Target, the bacterial ribonuclease VapC: MTSRAVFVDTGAWVALRYRRDSRHTTARTLLERLHTDGLGLVTTEWVLAETVTLLKARGAVDHAIALGEAMQSGQLGLFVESTPDRRRKAWQLFRRYRARAVGYVDCTSFAIMEELALRSYFGFDDDFAKAGFVAYG

Starting nanobody, numbered sequentially along its chain: EVQLVESGGGLVQPGGSLRLSCAASDYTDSIFLMGWYRQAPGKGREFVAAIGNLGTTRYADSVKGRFTISRDNSKNTVYLQMNSLRAEDTAVYYCAALVRGYNEYDYWGQGTQVTVSS

Backbone model:
């Protein structure tokens, strides 16, 4: 995956791995299209933390463990870890969004997407579109 | 099609400064990222700096602390302030813009020469 990728947000991971999620069928269809289009996937350590916490809270701890291991191994695409520079950039965005309901994990995602030149995301959070990113699908 | 026009290159002594500008025109969509690449004779094109719509900046290690990228959103113009210039900074500097969002720069300028020499 040397040229084209899509950022995968928490909502997409949850929809893919939690069959009772109302967006499950939509998420699977989009993932199949991503593969057909030859697009790589990118996600982050912060998205991992948010995703597995939500899955466990929904009673899907075995799915959370399996997904977390697959993410960290790189099996699901590029797994981006935090660094001091990345934390600082995300924190700067978090401060900028103090007056808006934009969470810290979203700020980490926005910073990583700009760092990696990724405009497109796979996810269901309107805050990405409001920040100028483009939904895949 | 997006058009990118660079300016500000020239000849400068080591330790000197230059400021490059790149103005974008003919765009119909917002430009996601703008940045600078450079190419010295006999070498490949290398990344210098980039800035996004949200103001996130990124720099090559070789220029950190010496170069500053900035962006005027109202004019879709990006600037590269180059301080403490060295002979190894000698290159043609290209402006680039990313519109489509698949980490491939879509548009490139014609380039402006920067020469650092005694």
């Amino acid at each position: 995956m040397t040229s084209r990728a899509v950022f995968v947000d928490t909502g997409a991971w949850v929809a893919l791995r939690y069959r009772r999620d109302s967006r499950h069928t939509t998420a699977r269809t989009l993932l199949e299209r991503l593969h057909t289009d030859g697009l790589g996937l990118v996600t982050t350590e912060w998205v991992l933390a948010e995703t597995v916490t939500l899955l466990k809270a929904r009673g899907a701890v075995d799915h959370a463990i399996a997904l977390g291991e697959a993410m960290q191994s790189g099996q699901l695409g590029l797994f981006v870890e935090s660094t001091p520079d990345r934390r600082r950039k995300a924190w700067q965005l978090f401060r900028r969004y103090r007056a808006r309901a934009v969470g810290y994990v979203d700020c980490t995602s926005f910073a990583i997407m700009e760092e990696l030149a990724l405009r497109s995301y796979f996810g269901f959070d309107d805050d990405f579109a409001k920040a100028g990113f483009v939904a895949y699908g | 099609e997006v058009q990118l026009v660079e300016s500000g290159g020239g000849l400068v002594q080591p330790g000197g400064s230059l400021r490059l500008s790149c103005a974008a025109s003919d765009y119909t969509d917002s430009i996601f990222l703008m940045g600078w690449y450079r190419q010295a004779p006999g070498k490949g094109r290398e990344f210098v700096a980039a800035i996004g719509n949200l103001g996130t900046t990124r720099y090559a290690d070789s220029v950190k602390g010496r170069f500053t990228i900035s962006r005027d959103n109202s004019k879709n113009t990006v600037y590269l302030q180059m301080n403490s210039l060295r002979a190894e900074d000698t290159a043609v500097y290209y402006c680039a813009a990313l519109v489509r969002g698949y980490n491939e720069y879509d548009y490139w300028g014609q380039g402006t020469q920067v020469t650092v020499s005694s």

All structures here are computed, and every statement about binding is a prediction from a modeled interface, not a measurement.

The first mutant carries T56→I in CDR2 and Y102→Q in CDR3. T56 hydrogen-bonds to target E114, while Y102 rests against target R4 and L39. The pair leaves the nanobody a much stronger predicted binder and becomes the current lead. I56 keeps the backbone bond to E114 and adds packing against target K89, L93 and A111, and Q102 hydrogen-bonds to target S120. Covering that largely nonpolar patch with isoleucine plausibly helps, though the two mutations are not tested apart.

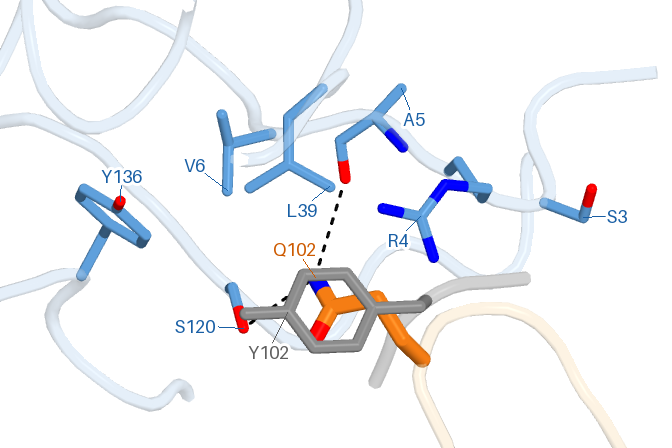
Y102→Q near target R4, L39 and S120, with the old side chain gray, the new one orange and target residues blue. Only one of the repeated predictions is pictured each time, with dashes for its possible hydrogen bonds; the description keeps to bonds found in a majority of the models.

N53→G removes a CDR2 side chain at a position whose backbone bonds to target E114. This mutant's predicted binding underperforms the current lead. The bond survives, so contacts do not explain the loss; glycine may make the loop too flexible.

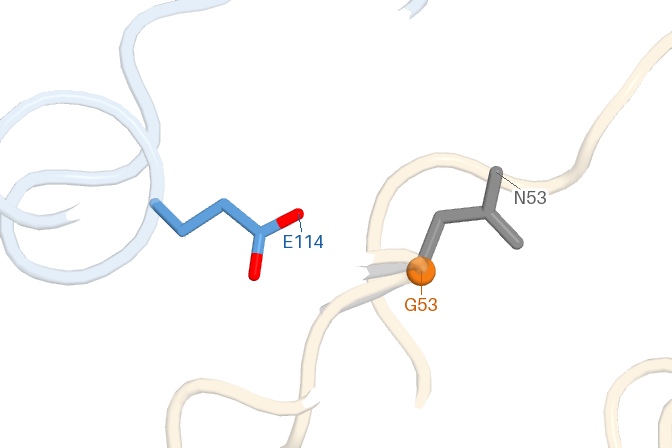
N53→G beside target E114.

Next come Q102→F and N103→G. Q102 bonds to target S120, and N103 to the backbone of target T2 and A117. As a result of the pair, predicted affinity decreases. F102 lies against target R4, V6, L39 and S120, and G103 makes a backbone bond to A117. The added packing may not repay the lost side-chain hydrogen bonds.

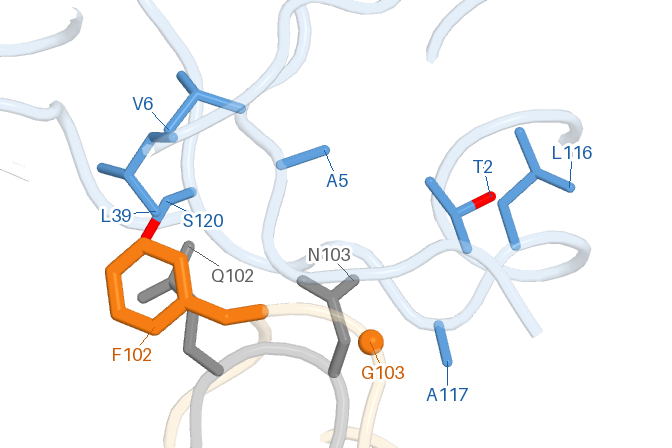
Q102→F and N103→G among target T2, V6, L39, A117 and S120.

I56→V shortens the side chain lying on target K89, L93, A111 and E114, while L98→F enlarges a CDR3 residue that grazes target A117 and R119. The models suggest that the mutant binds far less tightly. V56 no longer reaches K89, F98 only brushes A117, and binder Q102 loses its bond to S120. Thinner packing at 56 and awkward bulk at 98 are both possible causes.

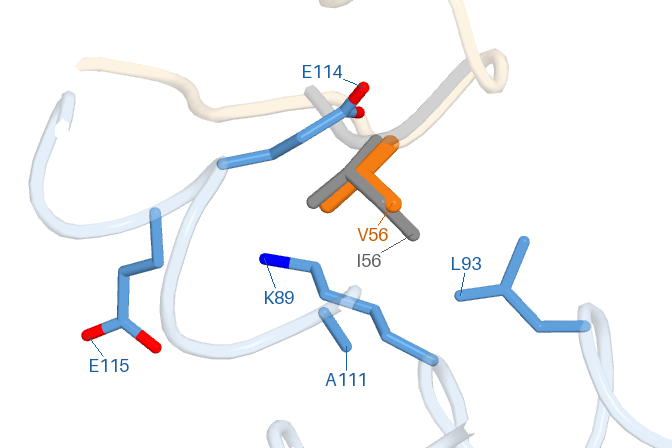
I56→V against target K89, L93, A111 and E114.

R100→S and Q102→E alter two CDR3 residues, the first barely reaching target R119 and the second bonded to target S120. The affinity prediction shows no real departure from the current lead, which stays. S100 remains marginal, and E102 only skims target L39 and S120. The S120 bond therefore seems dispensable, unless the two mutations offset each other.

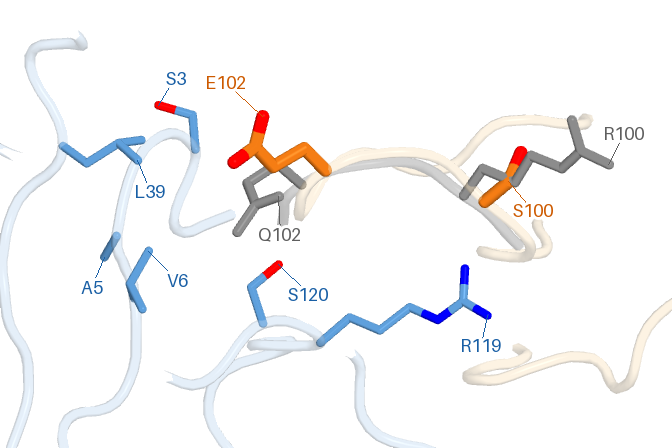
R100→S and Q102→E near target L39, R119 and S120.

L33→I reshapes a CDR1 side chain that sits on target A117. It leaves the nanobody a stronger predicted binder and becomes the current lead. I33 itself touches target E114 and A117 only lightly, but binder S30 picks up a hydrogen bond to target R119. The benefit may be indirect, with the β-branched residue settling the loop.

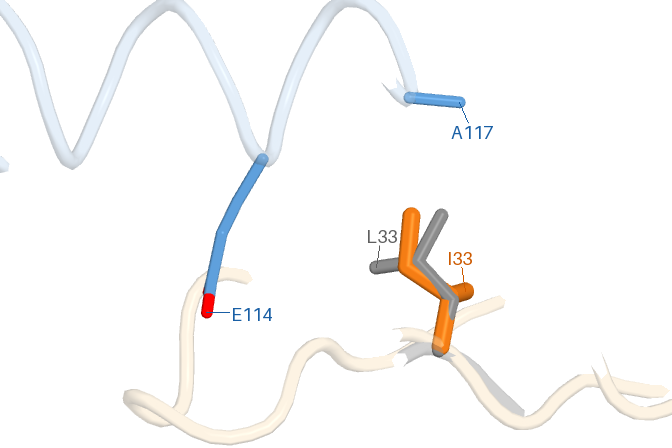
L33→I beside target E114 and A117.

L54→Y and R58→Y put two tyrosines into CDR2. L54 nestles against target F110, E114 and F133 and bonds through its backbone to R96 and E114; R58 lies along target E115. Predicted binding falls far short of the current lead. No reliable bound arrangement emerges, so new contacts cannot be read. Tyrosine may crowd the leucine's site, or the arginine may be missed beside acidic E115.

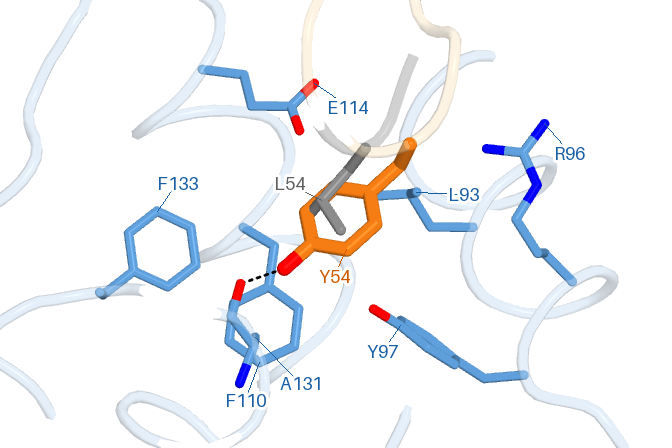
L54→Y among target R96, F110, E114 and F133.

I33→A and N103→A trim two residues with light contacts, I33 to target E114 and A117, and N103 to target L116 and A117. Predicted affinity drops sharply. A103 packs and bonds to A117, but A33 has no consistent partner, binder S30 loses its bond to R119, and binder F32 slips off E114. This fits the idea that bulk at 33 supports CDR1, although the mutation at 103 may contribute.

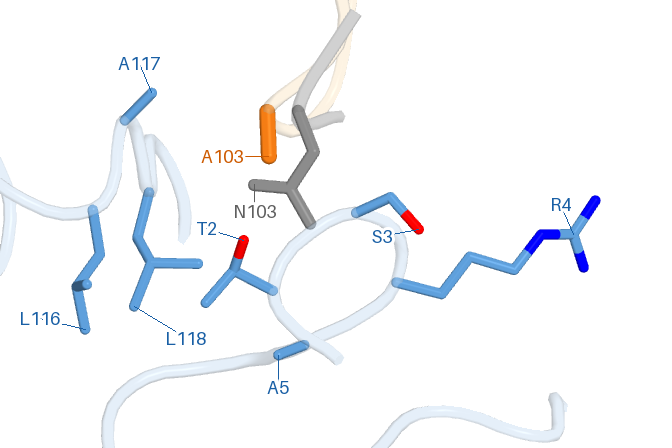
N103→A near target L116, A117 and L118.

L54→H changes the residue seated on target F110, E114 and F133, and N103→E changes the one brushing target L116 and A117. The mutant is expected to bind less tightly. H54 hydrogen-bonds to target Y97 and E114 and reaches L93 and A131, but leaves F110; E103 merely grazes target R4. Burying a polar ring in place of leucine may cost more than the new bonds return, though E103 could also be responsible.

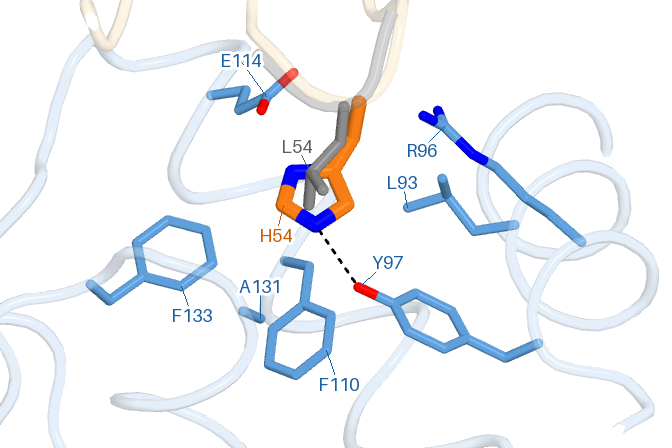
L54→H among target L93, Y97, F110, E114 and F133.

V99→W enlarges a CDR3 residue whose backbone bonds to target R119. The affinity prediction is a decline from the current lead. W99 keeps that bond and gains no contact, so the cause is unclear; the large ring may fit poorly within the loop.

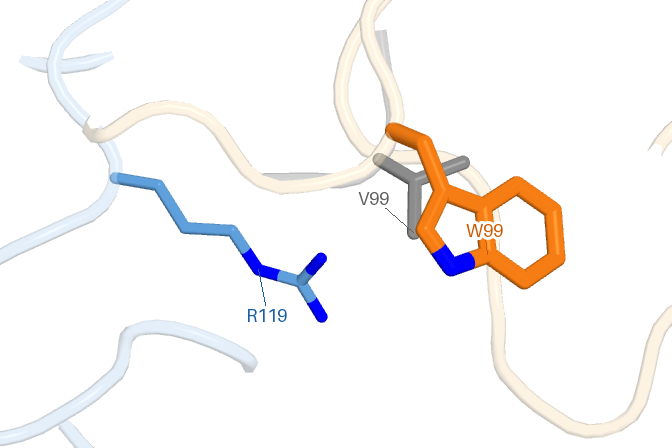
V99→W beside target R119.

L98→M and Q102→W follow. In the current lead, L98 has no lasting contact with the target and Q102 rests on target S3. The mutations leave the nanobody a stronger predicted binder, and both are carried forward. M98 reaches target A117, and W102 lies against target R4 and L39. Binder N103 also packs on A117, and binder E104 forms a salt bridge with R4, although binder R100 comes near that same positive charge. Flexible methionine and a broad indole probably seat CDR3 more closely, but their shares cannot be separated.

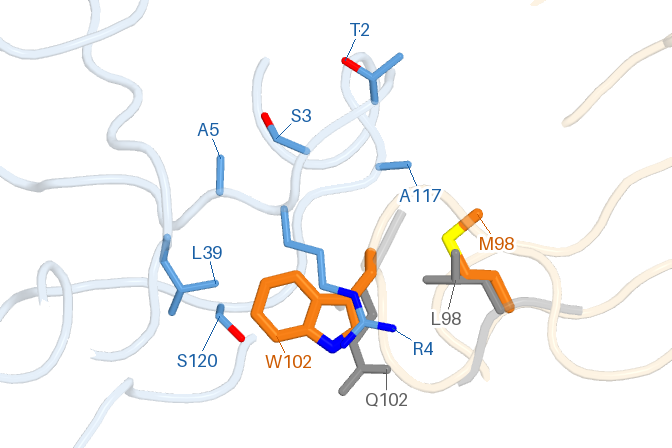
L98→M and Q102→W near target R4, L39 and A117.

F32→Y adds a hydroxyl to the CDR1 ring that contacts target E114, A117, L118, R119 and F133, while V99→L alters the residue backbone-bonded to target R119. Predicted binding underperforms the current lead. Y32 keeps its packing and bonds to the backbone of target M113, E114 and L118, L99 keeps its bond, and binder W102 gains bonds to target A5 and A117. The extra bonds do not explain a loss. Burying the hydroxyl may be costly, or position 99 may prefer β-branching.

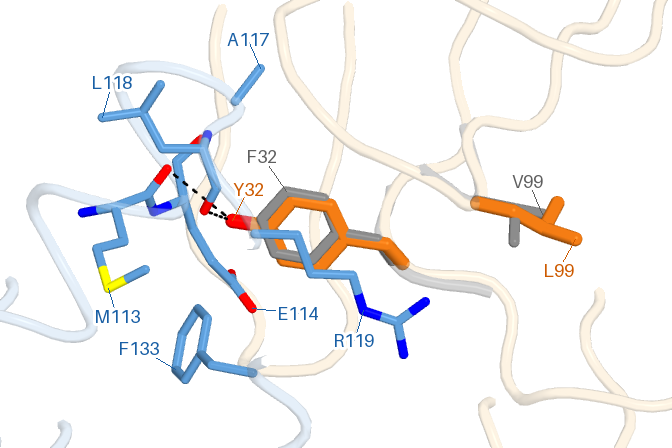
F32→Y and V99→L near target M113, E114, L118, R119 and F133.

R58→I replaces the arginine along target E115, and W102→K replaces the ring on target R4 and L39. Predicted affinity decreases steeply. The mutant cannot be placed on the target with confidence. Both mutations look electrostatically unfavorable, removing a positive charge near E115 and adding one near R4.

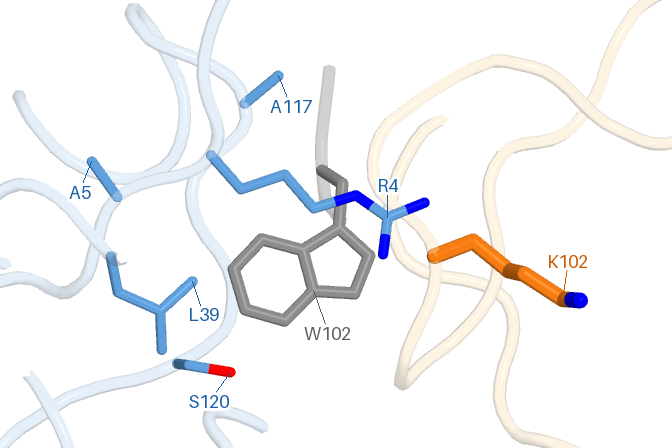
W102→K overlaid on the earlier design's pose, near target R4 and L39.

D29→F changes a CDR1 residue salt-bridged to target R119, and N53→R changes one whose backbone bonds to target E114. The mutant probably binds less tightly, according to the models. F29 finds no stable contact, and R53 keeps the backbone bond without forming a salt bridge to E114. Losing the charge pair at 29 is a plausible cause.

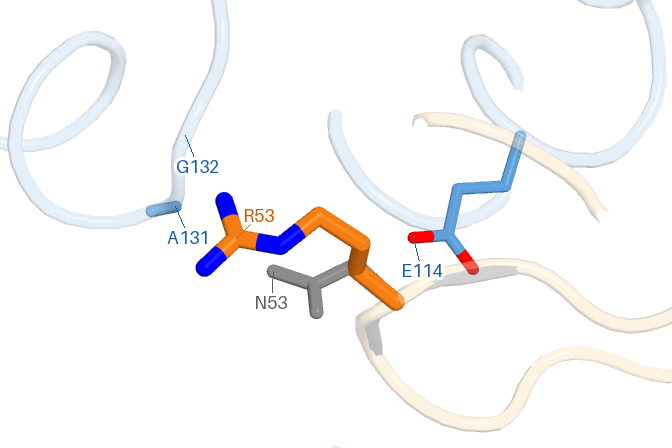
N53→R near target E114, A131 and G132.

L54→G removes the side chain packed on target F110, E114 and F133, while R58→N shortens and neutralizes the one on target E115. The affinity prediction is a large decline from the current lead. No dependable pose is found. Glycine presumably leaves the aromatic patch uncovered, and asparagine lacks arginine's reach and charge.

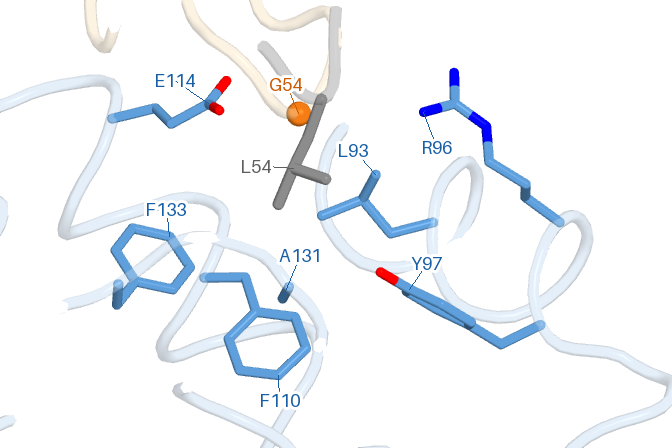
L54→G overlaid on the earlier design's pose, near target F110, E114 and F133.

S30→V and V99→I change two residues bonded to target R119, S30 through side chain and backbone and V99 through backbone alone. The pair leaves the nanobody a stronger predicted binder and becomes the current lead. V30 gives up its bonds and only brushes R119, I99 keeps its bond, and binder W102 gains a backbone bond to target A117. Isoleucine, β-branched like valine, may hold CDR3 in a better shape, but neither mutation is tested alone.

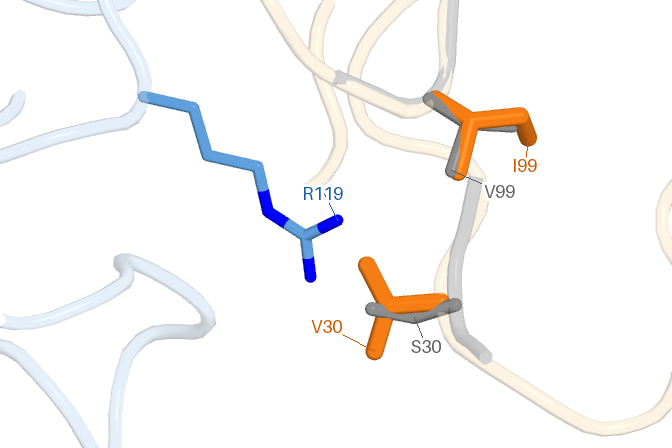
S30→V and V99→I beside target R119.

G52→S adds a small side chain at a CDR2 position that just touches target E114. Predicted binding falls far below the current lead. The models give no trustworthy complex. There may be no room for a side chain here, or the loop may need a backbone shape that favors glycine.

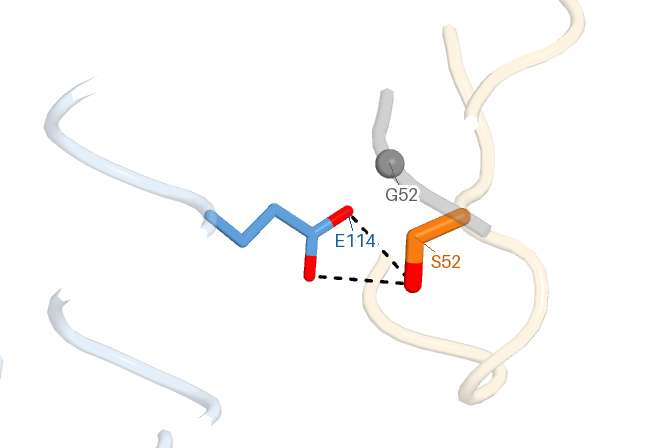
G52→S beside target E114.

The best design overall differs from the start by S30→V, L33→I, T56→I, L98→M, V99→I and Y102→W. It has a confidently modeled interface and is predicted to bind far better than the starting nanobody.

Final sequence: EVQLVESGGGLVQPGGSLRLSCAASDYTDVIFIMGWYRQAPGKGREFVAAIGNLGITRYADSVKGRFTISRDNSKNTVYLQMNSLRAEDTAVYYCAAMIRGWNEYDYWGQGTQVTVSS

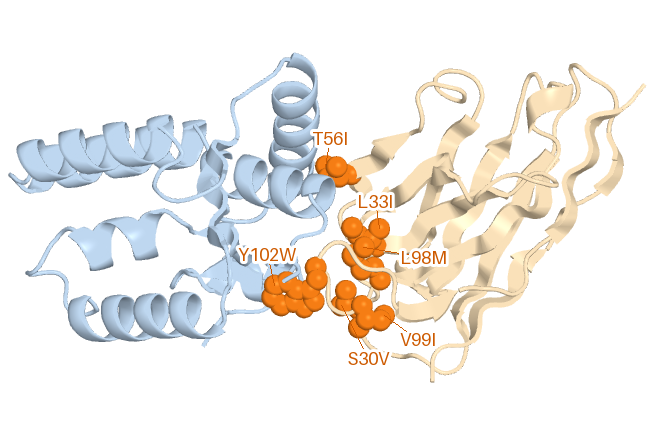
The final complex, with the target pale blue, the binder pale orange and side chains that differ from the start as orange spheres.

For this face of VapC, the predictions favor nonpolar side chains packed around a set of backbone hydrogen bonds. Target E114 is central, bonding to the backbone of binder positions 53, 54 and 56. Binder F32 and L54 cover the area around target F133, I56 spans target K89, L93 and A111, and R58 lies along target E115. Target A117 takes aliphatic contacts from binder I33 and M98 and backbone bonds from W102 and N103. Target R119 bonds to the backbone at binder position 99, where a compact β-branched residue fares best, while target R4 pairs with the W102 ring and acidic E104.

The predictions argue against replacing binder G52 with serine, stripping N53 to glycine or putting tryptophan at 99, each tested alone. With less certainty, because the mutations come in pairs, they disfavor replacing L54 or R58, shrinking I33 or I56, losing the acid at 29, and placing lysine at 102. Extra hydrogen bonds are no guarantee of better predicted binding: the mutants with polar rings at 32 and 54 gain several and still fall behind.